Designing an antibody Fv against a DUF5405 domain-containing protein

The target was a DUF5405 domain-containing protein from Bacteroidota: MEYNGQQNSVVIDRWKTEHGSVYAIKTEKKDIFYVRSPKIQEIEAYQPLLQQSKFITYNIGLFKTCYLGGAPVPNDEATLKSIATQMMKTVEVVVSEVEKL

The starting Fv, with its heavy (HC) and light (LC) chains each numbered sequentially: VH: EVQLVESGAEVKKPGSSVKVSCKASGYTFTSYVTHWVRQAPGQGLEWMGGILPKNDLIYYAQKFQGRVTITADESTSTAYMELSSLRSEDTAVYYCAREIKPPPYGMDVWGQGTTVTVSS VL: QSALTQPASVSGSLGQSVTISCTGTSSDVGDNNVFSWYQQHPGKAPNLMIYETNRASGVSNRFSGSKSGNTASLTISGLQAEDEADYYCSSLVSATTWVFGGGTKLTVL

Every structure and outcome here was predicted by computation, and none was checked at the bench.

Step 1. With HC p.Val33Asp, LC p.Val34His and LC p.Leu92Asp present, the binder's hold on the target was predicted to loosen. LC Leu92 had rested against target Val10, LC Val34 had grazed target Asn8, Val10 and Val11, and HC Val33 had just reached target Arg14. The variant could not be placed reliably. Polar groups may have suited the target's two valines poorly, and the starting design remained the incumbent.

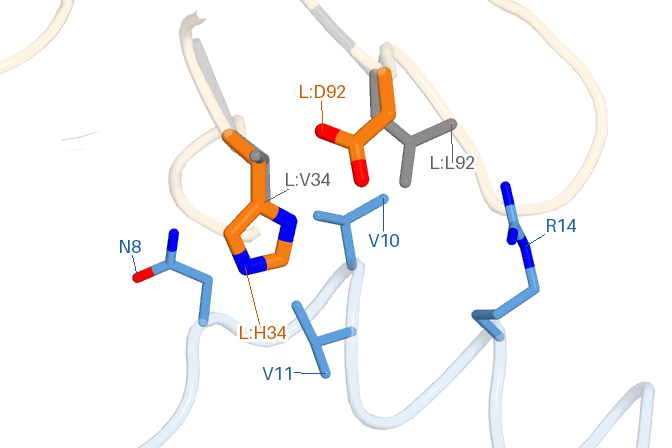
LC p.Val34His and p.Leu92Asp, overlaid on the earlier pose near target Asn8, Val10, Val11 and Arg14, with old side chains gray, new ones orange and target residues blue. Each close-up shows one of several predicted models, with close polar atoms joined by dashes; the text follows the consensus of the predictions, so the two can differ.

Step 2. Next came HC p.Leu52Asn with LC p.Thr96Ser, and the predicted verdict was an impaired binder. HC Leu52 had lain against target Glu18, while LC Thr96 had only brushed target Thr17. No dependable pose emerged. Glutamate has a hydrocarbon stem that leucine may cover better than asparagine, but neither edit was tested alone.

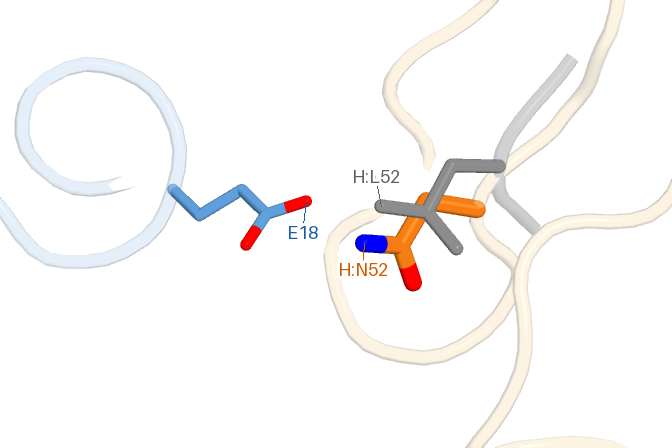
HC p.Leu52Asn beside target Glu18.

Step 3. The variant with HC p.Leu57Lys and LC p.Asn33Tyr was predicted to bind better. The lysine kept leucine's contact with target Thr17 and added a hydrogen bond to its backbone. LC Asn33 had skimmed target Asn8 and Val10, whereas the tyrosine bonded to that Asn8 through its own backbone, so any role for the ring was probably indirect. HC Tyr105 also gained a hydrogen bond to target Trp15, while LC Ala95 lost one to target Arg14. Both edits were carried forward.

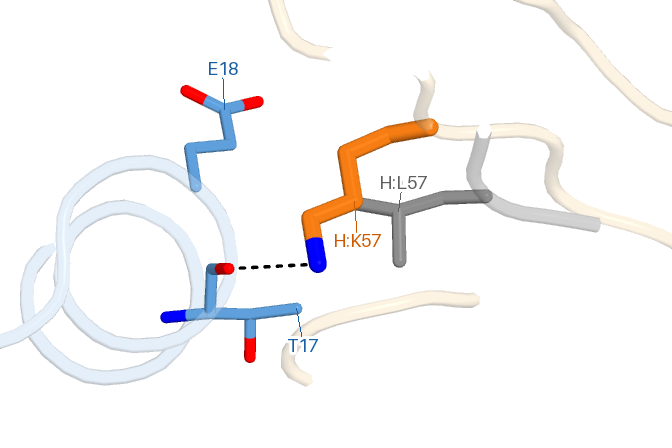
HC p.Leu57Lys beside target Thr17 and Glu18.

Step 4. Once HC p.Glu99Asp and LC p.Leu92Tyr were introduced, the modelled hold loosened sharply. HC Glu99 had formed a salt bridge with target Arg14, and LC Leu92 had nestled against target Val10 and Arg14. The variant's position was uncertain. Aspartate keeps the charge but may have lacked the reach, and tyrosine may have been too bulky. The incumbent stayed.

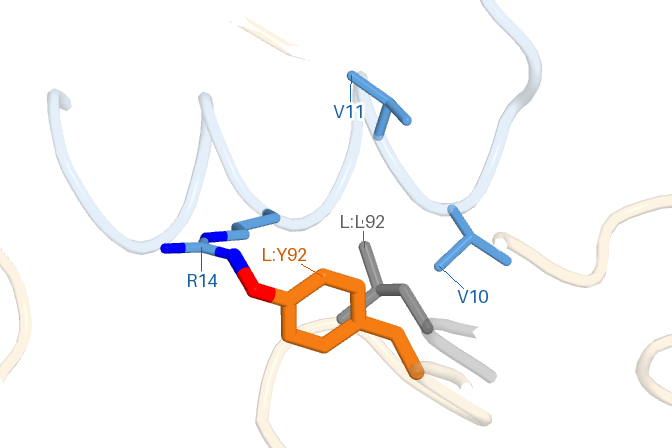
LC p.Leu92Tyr near target Val10, Val11 and Arg14.

Step 5. For HC p.Lys54Gly with HC p.Pro102Tyr, the computed verdict was an improved binder. HC position 54 made no lasting target contact before or after. The proline had scarcely reached target Leu68 and Gly69, but the tyrosine settled against target Tyr67 and Leu68. Covering these largely hydrophobic residues plausibly outweighed losses that included the hydrogen bond from HC Lys57 to target Thr17. This variant became the incumbent.

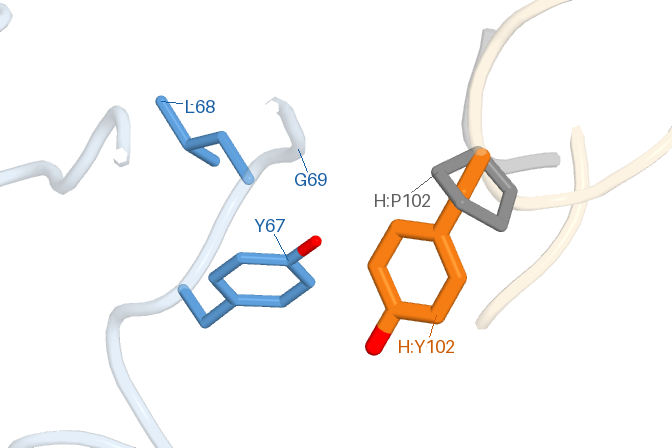
HC p.Pro102Tyr beside target Tyr67, Leu68 and Gly69.

Step 6. The variant with HC p.Val33Glu and HC p.Lys57Arg was predicted to bind far worse. HC Val33 had sat at the fringe of target Arg14 and Glu18, and HC Lys57 had leaned on that same glutamate. With no trustworthy pose, repulsion between the new acid and target Glu18 was only a possible explanation. Both edits were dropped.

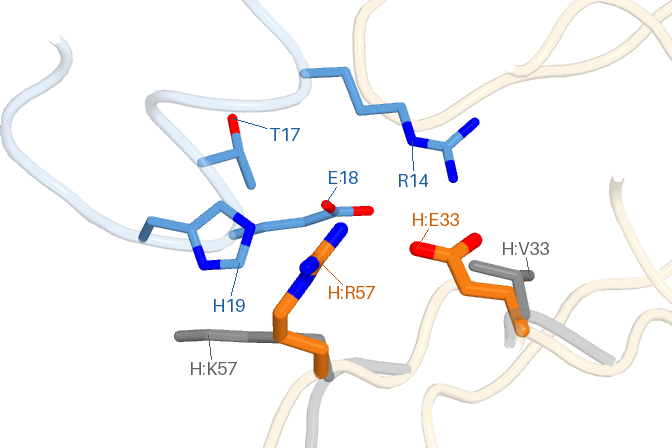
HC p.Lys57Arg and p.Val33Glu, overlaid on the earlier pose near target Arg14, Thr17, Glu18 and His19.

Step 7. With HC p.Asn55Tyr and HC p.Tyr105Gln in place, the hold was expected to loosen. HC Asn55 had hydrogen-bonded to target His19 and the backbone of target Glu18. Its replacement spread across target His19, Arg36 and Lys39, bonding to the first two. However, HC Tyr105 had covered target Val11 and Arg14 and bonded to target Trp15, whereas glutamine merely grazed target Gln7. Losing that ring seemed the likelier cost, and neither edit was kept.

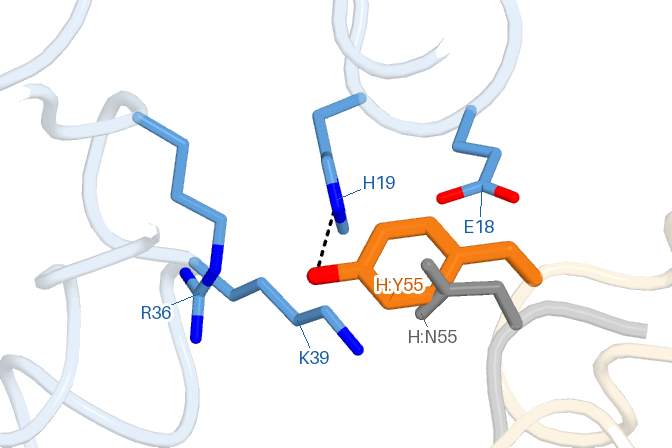
HC p.Asn55Tyr among target Glu18, His19, Arg36 and Lys39.

Step 8. HC p.Gly54Lys, HC p.Tyr102His and LC p.Thr97Lys came together, and the predicted verdict was a severely impaired binder. The histidine exchanged tyrosine's packing against target Tyr67 and Leu68 for a hydrogen bond to the latter's backbone. The other two positions had no steady target contact in either form. The lost packing may have mattered, but the contacts did not readily explain so large a drop. The incumbent stood.

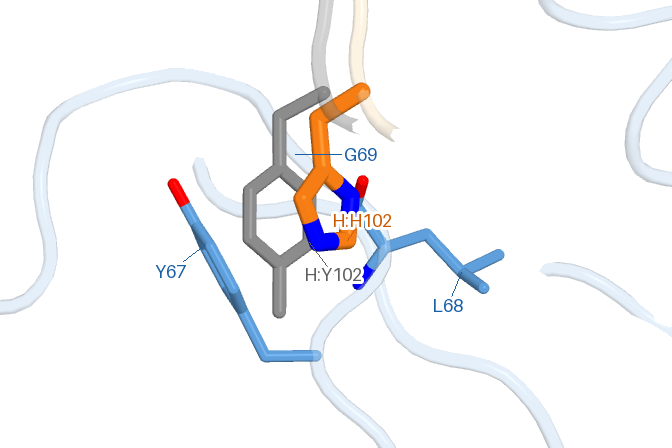
HC p.Tyr102His beside target Tyr67, Leu68 and Gly69.

Step 9. The variant carrying HC p.Val33Leu, HC p.Asn55Asp and HC p.Tyr102Phe bound far worse in the prediction and found no reliable placement. Aspartate cannot donate hydrogen bonds, which may have disrupted the asparagine's links to target Glu18 and His19. Leucine added bulk near target Arg14 and Glu18, and phenylalanine removed the hydroxyl from the ring facing target Tyr67 and Leu68. The blame could not be divided, and all three were discarded.

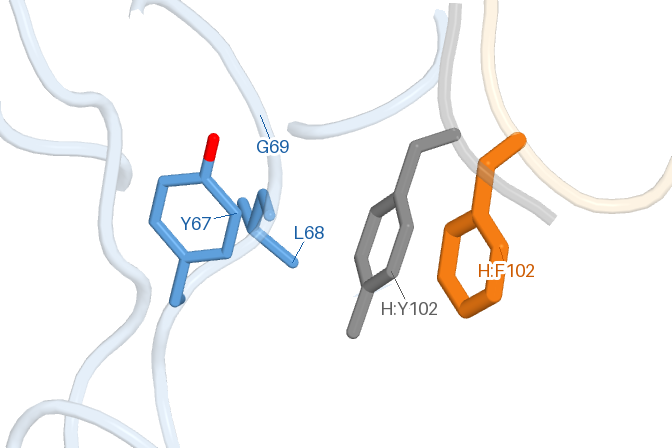
HC p.Tyr102Phe near target Tyr67, Leu68 and Gly69.

Step 10. With HC p.Tyr32His, HC p.Asn55Tyr and LC p.Val29Asp present, the predicted hold tightened. HC Tyr55 traded the asparagine's hydrogen bonds for packing against target His19 and Lys39. HC position 32 remained without steady contact, and LC position 29 lost its faint touch on target Val10. Nearby, LC Asp31 took over from LC Asn32 in holding target Asn8 and Ser9. All three edits entered the incumbent. Seeing HC Tyr55 in an improved design supported, without proving, the idea that the glutamine had hurt step 7.

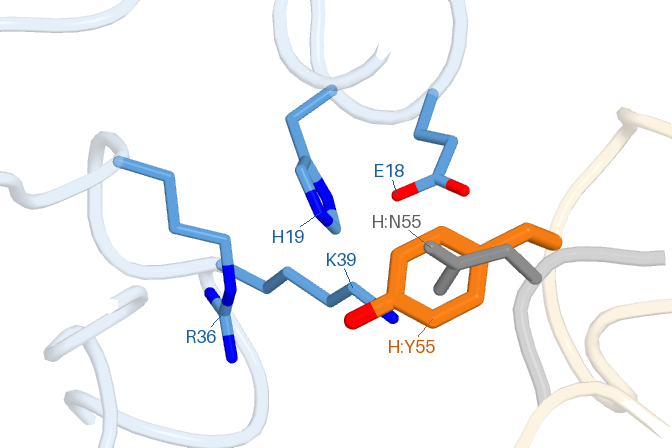
HC p.Asn55Tyr facing target Glu18, His19, Arg36 and Lys39.

Step 11. For HC p.Tyr55Phe with HC p.Lys57Val, the modelled verdict was an improved binder. Phenylalanine retained the contacts with target His19 and Lys39 and added target Arg36, suggesting that the ring needed no hydroxyl to lie along these side chains. The lysine had touched target Thr17, whereas the compact valine rested against target Glu18. Either edit could have supplied the gain, and both were carried forward.

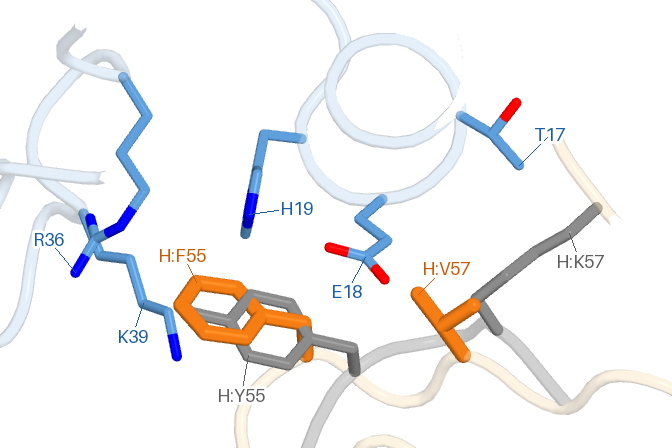
HC p.Tyr55Phe and p.Lys57Val with target Thr17, Glu18, His19, Arg36 and Lys39.

Step 12. The variant with LC p.Tyr33Pro and LC p.Trp98Tyr was predicted to bind far worse. The backbone hydrogen bond from LC position 33 to target Asn8 disappeared, perhaps because proline lacks an amide hydrogen and constrains the loop. LC Trp98 had pressed against target Arg14, which the smaller tyrosine hardly reached. HC Glu99 also ended up near the like charge of target Glu18. The incumbent was unchanged.

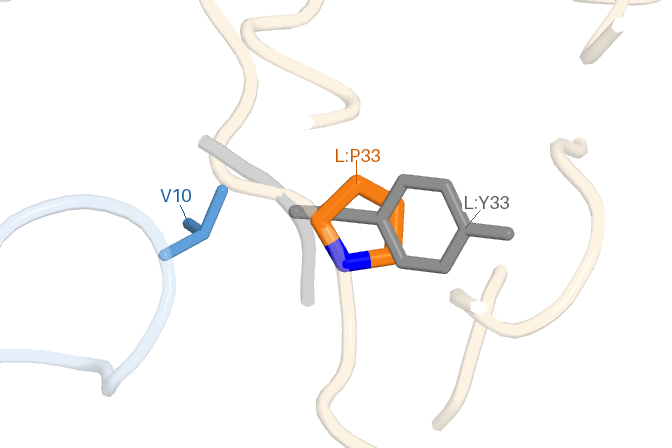
LC p.Tyr33Pro near target Val10.

Step 13. Given HC p.Phe55Asn and HC p.Tyr102His, the computed hold loosened. Asparagine replaced the ring's broad packing with hydrogen bonds to target His19, Lys39 and the Glu18 backbone. Histidine stayed against target Tyr67 and Leu68 and bonded to their backbones. Meanwhile, HC Gly54 lost its backbone bond to target Lys39, and HC Tyr105 let go of target Arg14 and Trp15. The new polar contacts apparently did not repay these losses, and the edits were dropped.

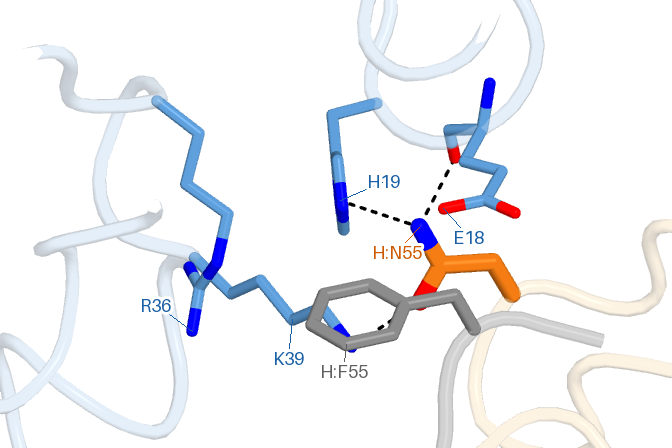
HC p.Phe55Asn among target Glu18, His19, Arg36 and Lys39.

Step 14. HC p.Phe55Arg was paired with HC p.Glu99Ile, and the predicted verdict was a greatly impaired binder. No credible pose was found, but electrostatics offered two possible reasons. Arginine brought positive charge to where the ring had met target Arg36 and Lys39, and isoleucine could not preserve the salt bridge to target Arg14. The incumbent stayed.

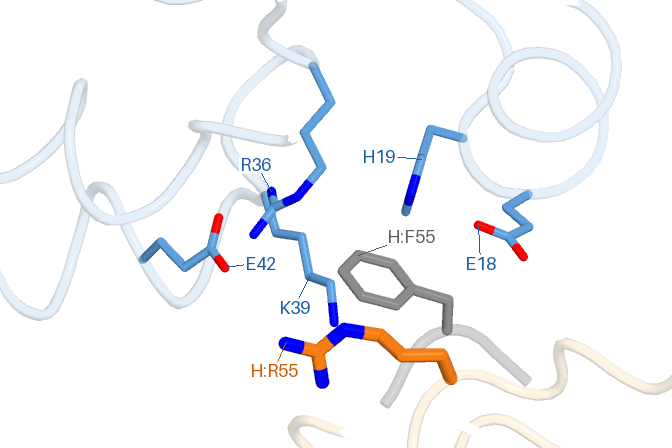
HC p.Phe55Arg, overlaid on the earlier pose near target Glu18, His19, Arg36, Lys39 and Glu42.

Step 15. The variant combining HC p.Ser31Thr, HC p.Phe55Asn and HC p.Tyr102His was expected to bind worse. Neither serine nor threonine engaged the target steadily, and the other two residues made the same contacts as in step 13. This time HC Tyr105 kept its partners, which pointed toward the shared changes, such as the loss of the phenylalanine's packing and of the bond between HC Gly54 and target Lys39. Nothing was carried forward.

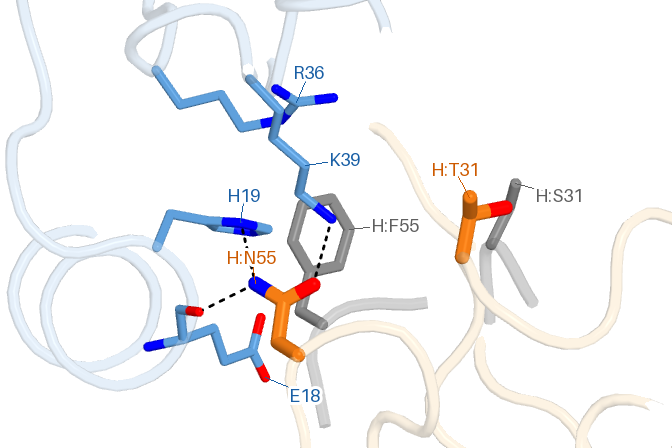
HC p.Phe55Asn and p.Ser31Thr with target Glu18, His19, Arg36 and Lys39.

Step 16. With HC p.Phe55Ile and LC p.Tyr33Trp present, the hold was predicted to slacken. Tryptophan preserved the backbone bond to target Asn8. Isoleucine, however, sat against target Glu18 instead of target His19, Arg36 and Lys39, and HC Gly54 again lost its bond. Hydrophobicity alone seemed a poor substitute for a flat ring's reach, although the tryptophan could also have contributed. Both edits were set aside.

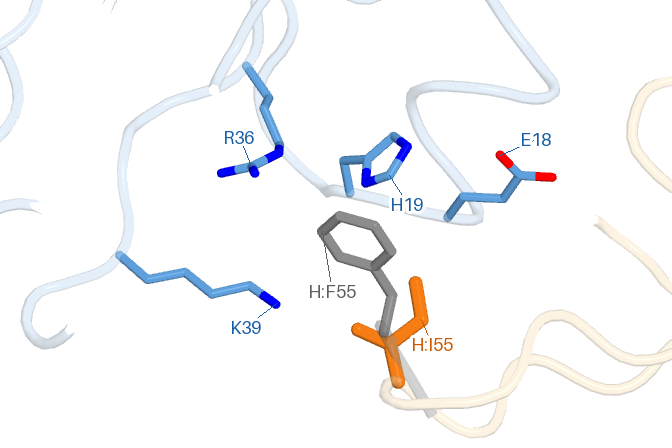
HC p.Phe55Ile beside target Glu18, His19, Arg36 and Lys39.

Step 17. For HC p.Phe55Asn with HC p.Tyr102Asn, the computed verdict was an impaired binder. HC Asn55 bonded to target His19 and the Glu18 backbone but gave up the ring's packing. HC Asn102 still lay against target Tyr67 and Leu68 and added bonds to their backbones, while HC Tyr105 lost its contacts with target Arg14 and Trp15. Small polar residues again appeared unable to replace the pair of aromatic rings, and the incumbent stood.

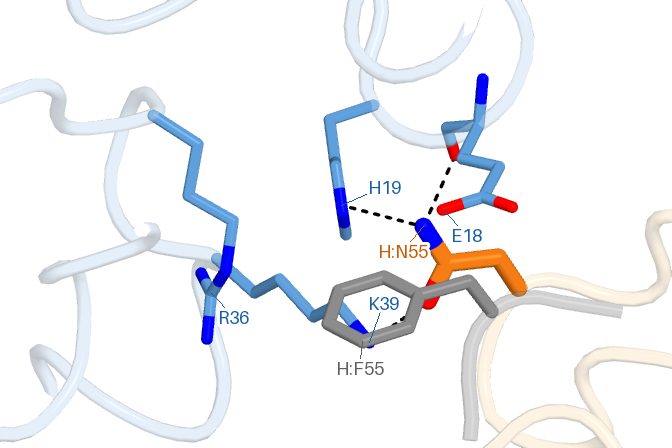
HC p.Phe55Asn facing target Glu18, His19, Arg36 and Lys39.

Step 18. The variant with HC p.Pro103Gly and LC p.Ser94Asp was predicted to bind far worse. The proline had fitted against target Gln7 and Trp15, whereas glycine only skimmed target Trp15 and Leu68. LC position 94 brushed target Val10 either way. HC Tyr105 and LC Trp98 both lost their packing against target Arg14, although HC Tyr59 gained contact there, and HC Glu99 came close to target Glu18. A more flexible loop might explain this rearrangement. Neither edit was kept.

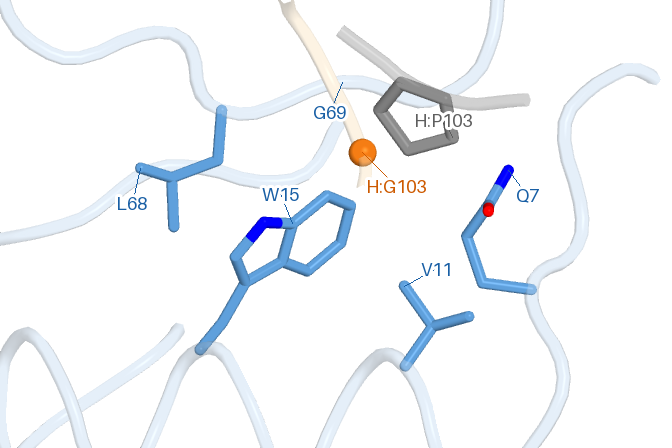
HC p.Pro103Gly near target Gln7, Val11, Trp15, Leu68 and Gly69.

The best design overall came from step 11 and was predicted to bind far better than the start. It carried HC p.Tyr32His, p.Lys54Gly, p.Asn55Phe, p.Leu57Val and p.Pro102Tyr, together with LC p.Val29Asp and p.Asn33Tyr.

Its sequence was: VH: EVQLVESGAEVKKPGSSVKVSCKASGYTFTSHVTHWVRQAPGQGLEWMGGILPGFDVIYYAQKFQGRVTITADESTSTAYMELSSLRSEDTAVYYCAREIKYPPYGMDVWGQGTTVTVSS VL: QSALTQPASVSGSLGQSVTISCTGTSSDDGDNYVFSWYQQHPGKAPNLMIYETNRASGVSNRFSGSKSGNTASLTISGLQAEDEADYYCSSLVSATTWVFGGGTKLTVL

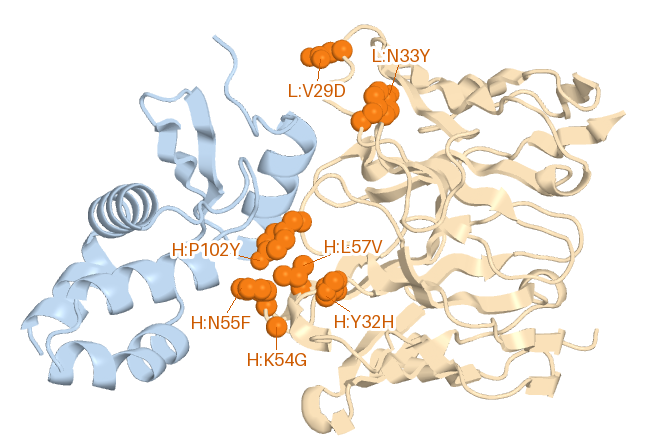
The whole final complex, with the target pale blue, the binder pale orange and side chains that differ from the start as orange spheres.

What did this target want from a binder? In the confidently modelled final interface, target Arg14 met a glutamate at HC 99 and was surrounded by HC Tyr105, LC Leu92 and LC Trp98. The predictions favored keeping that arrangement and adding two aromatic rings: phenylalanine at HC 55 for target His19, Arg36 and Lys39, and tyrosine at HC 102 for target Tyr67 and Leu68. The favored design also set HC Leu52, Val57 and Tyr59 around target Glu18, and a rigid HC Pro103 against target Gln7 and Trp15. Backbone hydrogen bonds tied HC Gly54 to target Lys39, and LC Asp31 and Tyr33 to the target stretch from Asn8 to Val10.

The predictions disfavored variants that shortened or removed the acid at HC 99, replaced the ring at HC 55 with a small, branched or positive side chain, or shrank the aromatics at HC 102, HC 105 or LC 98. They also went against acids at HC 33 or LC 92, glycine at HC 103 and proline at LC 33. Because the edits always came in groups, each of these preferences remained an inference.